The target is the toxin co-regulated pilus biosynthesis protein Q C-terminal domain-containing protein from Burkholderiales.

Target sequence: MKVKTSILVLCFLLPLTSSAEDRFSRIVEEGGEPTVTKGGYLVNQKRVAVQKELSKRPPSGDELGVKLPAGATLMLEETSRQIAQYHPVWRIYQYKVTLSRTALIEFFQAQGLMYDVHKANLSFGNSQGDFIDGLSGDDRHHIRIWRKPL

Starting minibinder sequence: MSHQEFLKKVEKVLKENFEVVGVFIFPDGTAIAHFNYRGRVFVLRVSKNGKLKVEPEEGAEVVLELIEELLAQ

Computed backbone of the complex, before any changes:
């Protein structure tokens, strides 16, 4: 009886605490894996593995799904951190770019991406779900290419 | 409600309740929106017939239910 009462109370409380935010919180807990490093700090082992792989072989054009602008340089640490952070949902490849804002817009529009004119930051998309965002400024001048994992 | 009015309502709901990263309305009547919900970016696809689909699949059911509830208001 007491055990059955305790079980019923627990079952009854579970639906009361279940919400869109609670259900979603379980999903977001699956960003990067905790690790232990020298000095006791946790290091995301997935981040390290991704960085090692990318340093050996940068992403191909097929993996990116778009052509890169001339002078684009892979930001290895930022890319590795973001891939680990958004695993298994997104792979984000971040590139330092040298083209002006206007030239970047023209470059991606020529590839069939639509530019969202209502955003201060760069934002491009197409009907296939390809997505590119970025910053265009003196100190922070980059794009991020968002890909679904294979 | 017309499809264009529906797309405007969808865009309004997203901008009022989520951090919208990009909205793209295409000539064929389809639309795609990229938005943040609690630190994770999702994609909403709107078909020509007004059907909604959220990607990626992890968490999509929760996000879609929320969007549909907001649209029903």
């Amino acid at each position: 009886m007491k055990v059955k009462t305790s079980i019923l109370v627990l079952c009854f409380l579970l639906p009361l605490t279940s919400s869109a935010e609670d259900r979603f919180s379980r999903i977001v807990e699956e960003g990067g894996e905790p690790t232990v490093t020298k000095g006791g700090y946790l290091v995301n082992q997935k981040r390290v593995a991704v960085q090692k792989e990318l340093s050996k072989r940068p992403p191909s054009g097929d993996e990116l799904g778009v052509k890169l602008p001339a002078g684009a340089t892979l930001m290895l640490e930022e890319t590795s951190r973001q891939i680990a952070q958004y695993h298994p949902v997104w792979r984000i490849y971040q590139y330092k770019v040298t083209l002006s804002r206007t030239a970047l817009i023209e470059f991606f529009q020529a590839q069939g991406l639509m530019y969202d004119v209502h955003k201060a930051n760069l934002s491009f998309g197409n009907s296939q779900g390809d997505f590119i965002d970025g910053l265009s400024g003196d100190d922070r001048h980059h794009i991020r290419i968002w890909r679904k994992p294979l | 409600m017309s499809h264009q009015e529906f797309l405007k309502k969808v865009e309004k709901v997203l901008k009022e309740n989520f951090e919208v990263v990009g909205v793209f309305i295409f000539p064929d009547g389809t639309a795609i929106a990229h938005f943040n919900y609690r630190g994770r970016v999702f994609v909403l696809r709107v078909s020509k017939n007004g059907k909604l689909k959220v990607e990626p699949e992890e968490g999509a059911e929760v996000v879609l239910e929320l969007i549909e509830e907001l649209l029903a208001q």

Every structure and binding outcome described here is a computational prediction rather than a measurement.

## Variant 1: V20F

V20F is a far poorer predicted binder than the starting design, which remains the baseline. V20 lies in the binder's first strand, and its backbone forms a hydrogen bond with target K119. With phenylalanine here, the binder cannot be placed reliably on the target, so there are no new contacts to compare. Valine is well suited to strands, and the larger ring may disturb the local structure that presents this backbone.

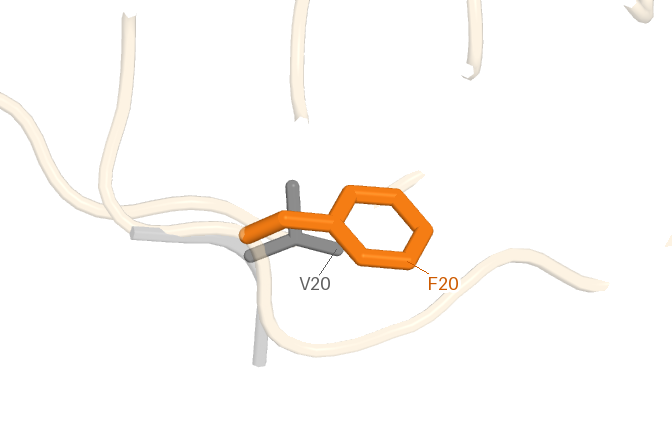
V20F, with the variant laid onto the earlier design's pose and no target residue near enough to draw; close-ups show the old side chain in gray, the new one in orange and target residues in blue. The close-ups each come from a single predicted structure, whose polar contacts are dashed; the discussion ignores those that don't recur across predictions.

## Variant 2: V62G

Computed binding goes down with V62G, and the starting design is kept. V62, in the binder's second helix, rests against target A20 and R23, whereas the glycine variant has no trustworthy docked arrangement. Glycine removes the nonpolar side chain and tends to destabilize helices, so the cost could come from the interface, the binder's fold or both.

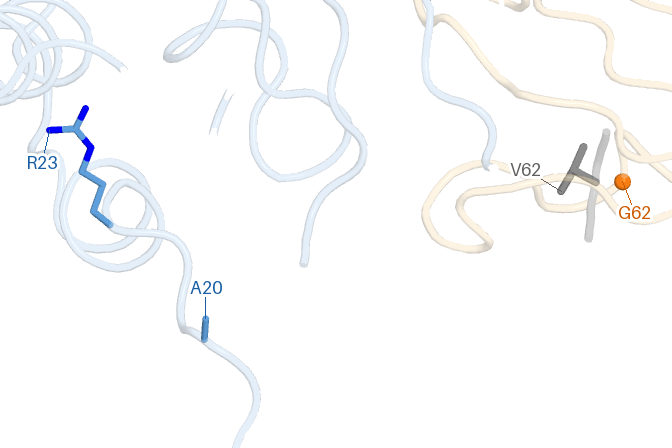
V62G, shown with target A20 and R23.

## Variant 3: E11K + K15Y

With E11K + K15Y, the modelled interface improves greatly, and this variant becomes the baseline. Both positions are in the binder's first helix, and neither original residue makes a consistent contact with the target. Now Y15 hydrogen-bonds to target D116 and lies against H118, while K11 just grazes D116. In the binder's first strand, V21 gains contact with target D133, and F24 with target Y115.

Tyrosine offers a hydroxyl to the aspartate and a flat ring to the histidine, while lysine replaces a negative charge near that same aspartate. Both changes make chemical sense, but this variant cannot divide the credit between them.

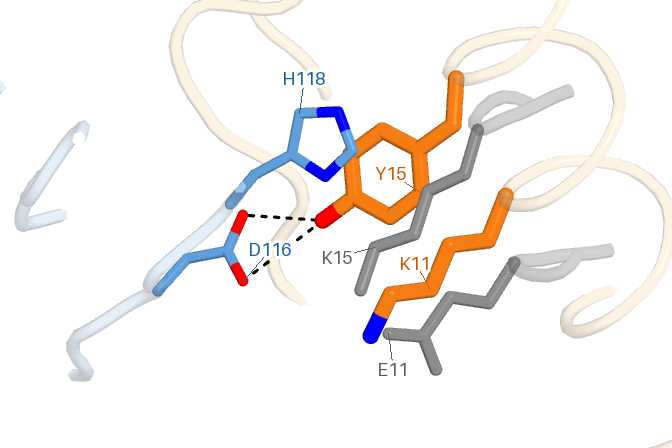
E11K + K15Y, shown with target D116 and H118.

## Variant 4: G22F

G22F is expected to be a much weaker binder and is not retained. G22 sits in the binder's first strand, only lightly in contact with target D116 and S123. The new ring reaches target S123, F131 and D133, and binder H34 and V41 pick up contacts with target W90 and Y86, respectively.

However, binder V23 loses its backbone hydrogen bond to target D116, and binder V21 and H34 both lose target F131. The likely explanation is that glycine lets the strand approach the target closely, while a bulky side chain displaces its neighbors.

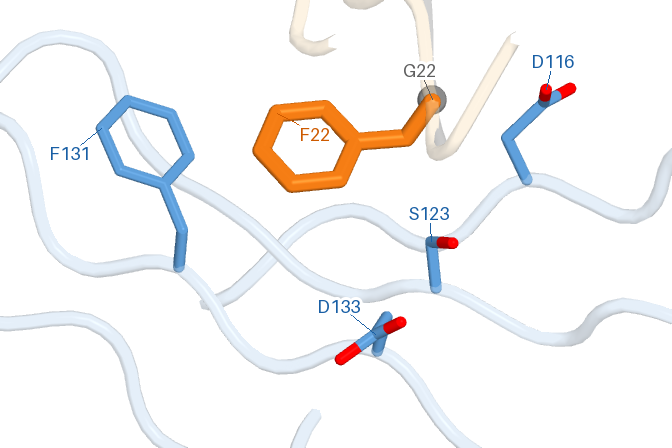
G22F, shown with target D116, S123, F131 and D133.

## Variant 5: Y15L

The modelled interface deteriorates sharply with Y15L, so tyrosine stays. Leucine keeps neither the hydrogen bond to target D116 nor the contact with H118, and binder F24 also loses target Y115. Its side chain is shorter and cannot donate a hydrogen bond, which suggests that this helix position needs reach and suitable polar chemistry rather than hydrophobicity alone.

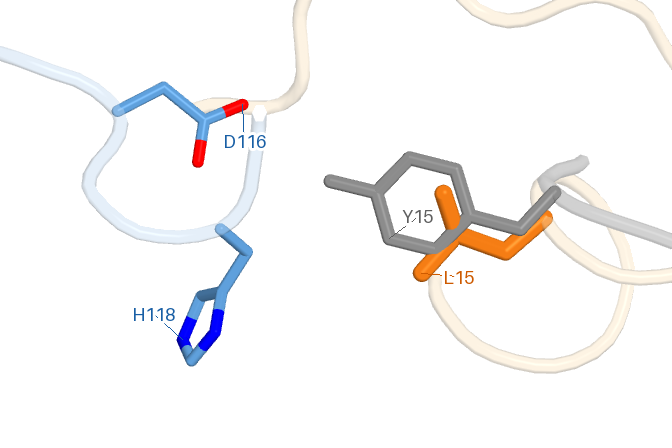
Y15L, shown with target D116 and H118.

## Variant 6: E55Q + G59F

E55Q + G59F is a poorer predicted binder, and neither substitution is carried forward. In the binder's fourth strand, the salt bridge from E55 to target K148 becomes a neutral hydrogen bond. In the following loop, G59 only skims target F24, I27 and V28, whereas F59 settles against them. Binder R40 also gains a salt bridge to target E33, and binder R45 no longer sits close to the like-charged target K148.

Most of these changes look favorable, so the contacts do not readily explain the result. Losing the E55 charge or the flexibility of a loop glycine may outweigh them, but the two substitutions are not tested separately.

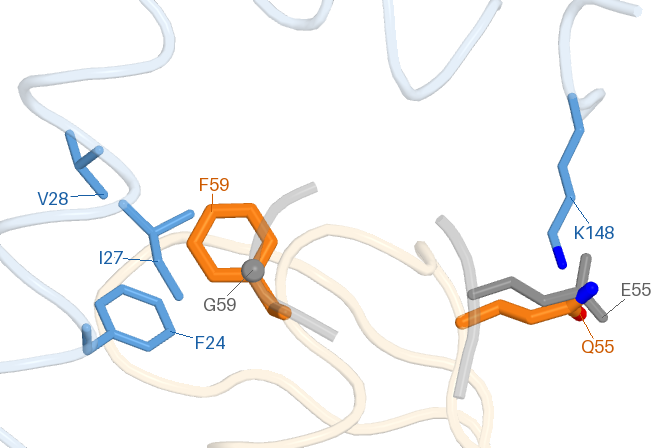
E55Q + G59F, shown with target F24, I27, V28 and K148.

## Variant 7: V21F

Computed binding goes up with V21F, making it the new baseline. This first-strand residue keeps its backbone hydrogen bond to target S123 and its contact with F131, while exchanging contact with D133 for W146. Elsewhere, binder K11 forms a salt bridge with target D116, binder V41 meets target Y86, and binder V63 loses target F24.

An aromatic ring plausibly suits the surface formed by target F131 and W146 better than a small valine does. Phenylalanine thus helps at position 21, although it is very costly at positions 20 and 22 on either side.

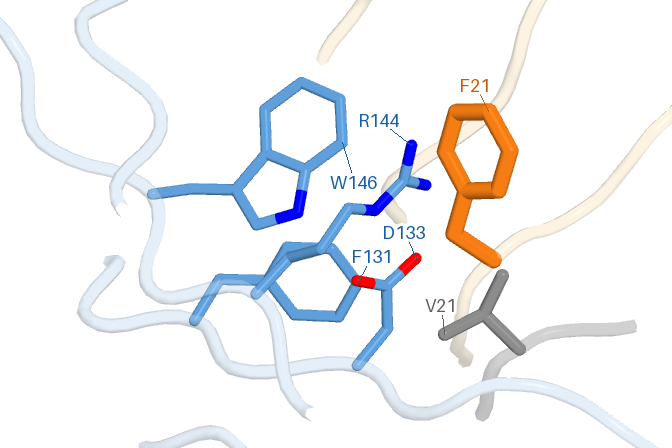
V21F, shown with target F131, D133, R144 and W146.

## Variant 8: K11Q + N17S

K11Q + N17S leaves computed binding about the same, and the baseline is unchanged. Glutamine gives up the salt bridge between binder K11 and target D116 and finds no lasting replacement. Position 17, also in the first helix, makes no persistent target contact as either asparagine or serine. Unless the substitutions offset each other, the salt bridge contributes little, as is common for exposed charge pairs that compete with water.

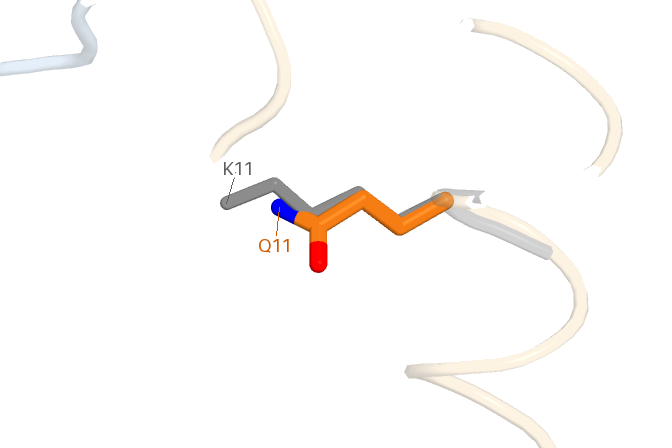
K11Q, with the old binder laid onto the new pose and no target residue near enough to draw.

## Variant 9: Y15F

Y15F is expected to be a weaker binder and is set aside. Phenylalanine preserves the contact with target H118 but lacks the hydroxyl that bonds to D116, so this substitution isolates the value of that group. The decline is milder than the one seen with leucine on an earlier baseline, suggesting that both the ring and the hydroxyl of tyrosine contribute.

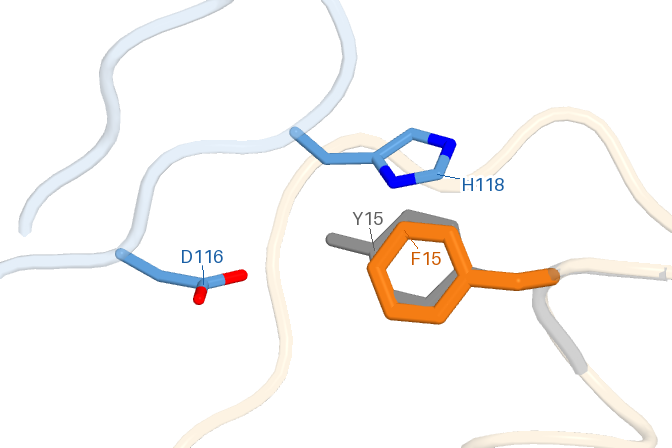
Y15F, with the old binder laid onto the new pose, shown with target D116 and H118.

## Variant 10: V43T

The modelled interface improves with V43T, which joins the baseline. V43, in the binder's third strand, rests against target W90, while threonine only brushes W90 and K148. Around it, binder H34 gains contact with target G129, binder R38 forms a salt bridge with target E29, and binder R45 hydrogen-bonds to the backbone of target Q128. Binder V41 loses its backbone hydrogen bond to W90.

Threonine keeps the branched, strand-friendly shape of valine, and its hydroxyl may be more comfortable near a lysine. Its own contacts do not account for the gain, which may instead reflect a small adjustment across the interface.

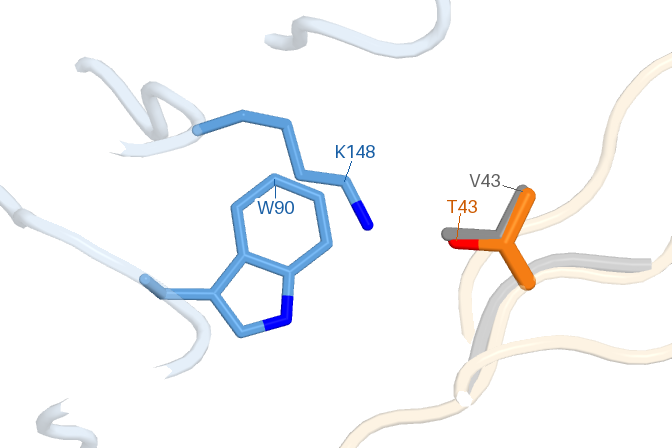
V43T, with the old binder laid onto the new pose, shown with target W90 and K148.

## Variant 11: F24E + R40N

F24E + R40N is a much poorer predicted binder and is discarded. In the baseline, binder F24 extends from the first strand across target M114, Y115, D116, S123, F124 and G125. Binder R40, in the third strand, lies against target F24 and V28 and hydrogen-bonds to the V28 backbone. The variant yields no dependable pose.

Putting a carboxylate in place of a closely surrounded ring, near the acidic target D116, is probably costly. The shorter asparagine may also fail to reach the partners of R40, so neither substitution can take all the blame.

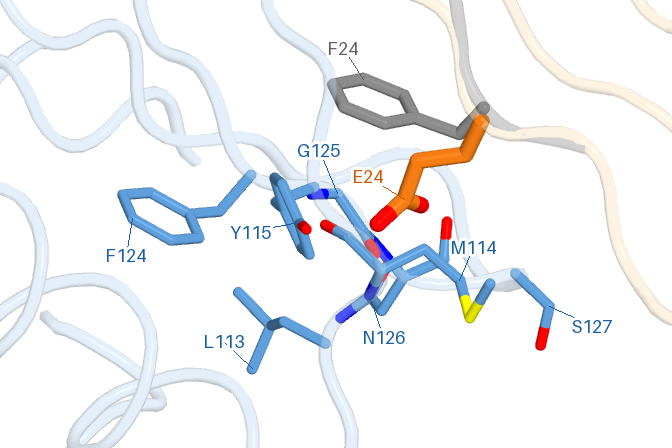
F24E, with the variant laid onto the earlier design's pose, shown with target residues including M114, Y115, F124 and G125.

## Variant 12: R38D

With R38D, computed binding is essentially unchanged, and arginine is retained. From a binder loop, R38 contacts target E21 and F24, hydrogen-bonds to the E21 backbone and forms a salt bridge with E29. Aspartate maintains none of this. Binder Y37 and R40 also lose their packing against target F24, and R40 its packing against V28.

That even a charge reversal is tolerated suggests that these contacts with the target's helical region add little net binding energy, however convincing they look.

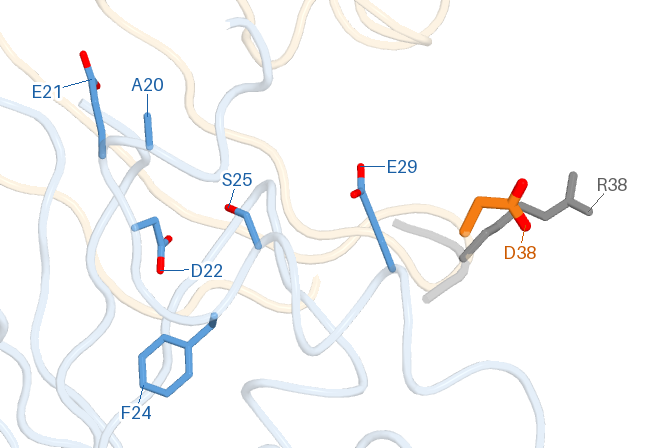
R38D, shown with target residues including E21, F24, S25 and E29.

## Variant 13: Y15R + R38K

Y15R + R38K is a comparable predicted binder and does not replace the baseline. Binder R15 keeps the contact with target H118, turns the hydrogen bond to D116 into a salt bridge, and adds a hydrogen bond to the backbone of target V117. Binder K38 holds none of the contacts of R38, and Y37 and R40 lose the same packing as in R38D.

Since position 38 appears tolerant, arginine is probably a workable substitute at position 15. Like tyrosine, it is long and carries a planar group that can donate hydrogen bonds.

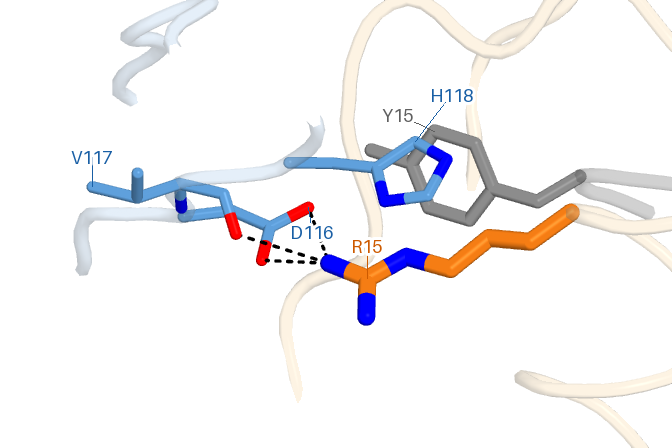
Y15R, shown with target D116, V117 and H118.

## Variant 14: Y15Q + G22L

Computed binding goes down steeply with Y15Q + G22L, and the baseline stands. Binder Q15 still touches target H118 but makes no hydrogen bond to D116. Binder L22 reaches target F131, and binder V41 regains its backbone bond to target W90. Meanwhile, target D116 loses both its salt bridge with binder K11 and its backbone bond with binder V23, and binder F24 loses target S123.

The broken V23 bond echoes G22F and again points to crowding at position 22. Glutamine may also be too short to serve D116, so both substitutions could contribute.

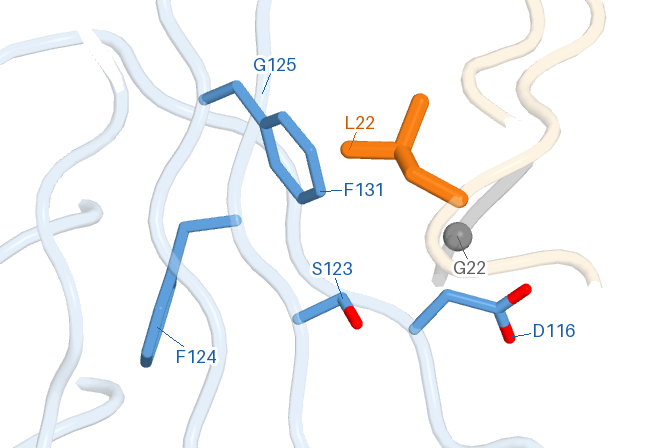
G22L, shown with target D116, S123, F124, G125 and F131.

## Variant 15: E58Q

The modelled interface holds roughly steady with E58Q, which is not adopted. This binder loop residue trades contact with target V28 for a hydrogen bond to the backbone of I27, something an amide can donate and a carboxylate cannot. Binder R38 exchanges its salt bridge with target E29 for a hydrogen bond to S25. These swaps seem either to balance or to matter little.

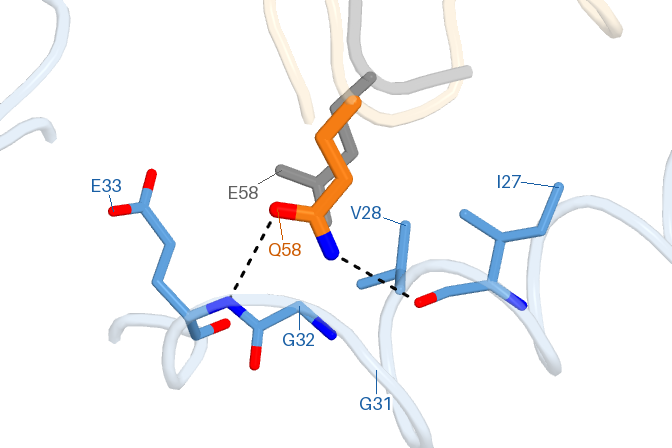
E58Q, shown with target residues including I27, V28 and E33.

## Variant 16: F24M

F24M is expected to be a weaker binder, so phenylalanine stays. Methionine touches the same target residues: M114, Y115, D116, S123, F124 and G125. Yet the backbone hydrogen bonds from binder F21 to target S123 and from binder V23 to target D116 both disappear, and binder H34 moves from target G129 to W90. A rigid, flat ring probably seats the first strand in a way that a flexible chain cannot, even when both are hydrophobic.

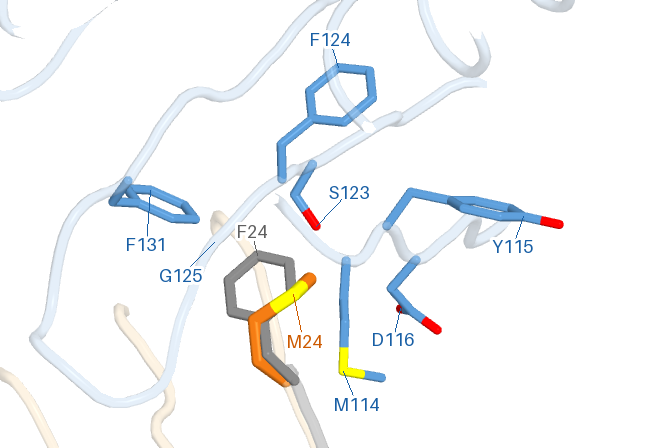
F24M, shown with target M114, Y115, D116, S123, F124, G125 and F131.

## What the target favors

The best design overall is variant 10, carrying E11K + K15Y + V21F + V43T. It is a far better predicted binder than the starting design, and its interface is modelled with confidence.

Final sequence: MSHQEFLKKVKKVLYENFEVFGVFIFPDGTAIAHFNYRGRVFTLRVSKNGKLKVEPEEGAEVVLELIEELLAQ

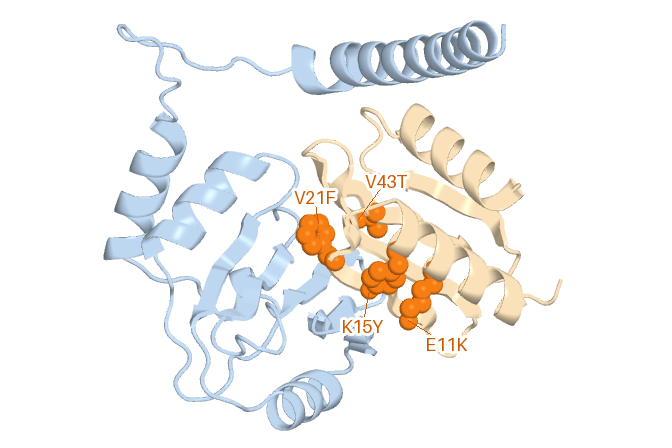
The whole final complex, with the target in pale blue, the binder in pale orange and the side chains that differ from the start as orange spheres.

The predictions favor a binder whose first strand lies close against the target's strands, with backbone hydrogen bonds from positions 21 and 23 to target S123 and D116. Along that strand they prefer valine at 20, phenylalanine at 21 against target F131 and W146, glycine at 22, and phenylalanine at 24 over target M114 to D116 and S123 to G125. Position 15 does best with a long hydrogen-bond donor that reaches both target D116 and H118: tyrosine, or probably arginine. Threonine is preferred to valine at 43, and valine to glycine at 62.

Binder positions 38 and 58, and apparently 11 and 17, have more freedom. The predictions argue against bulk at 20 or 22, side chains at 15 that miss target D116, and giving up the ring at 24. Above all, they favor keeping the first strand's backbone bonds over adding side-chain contacts at their expense.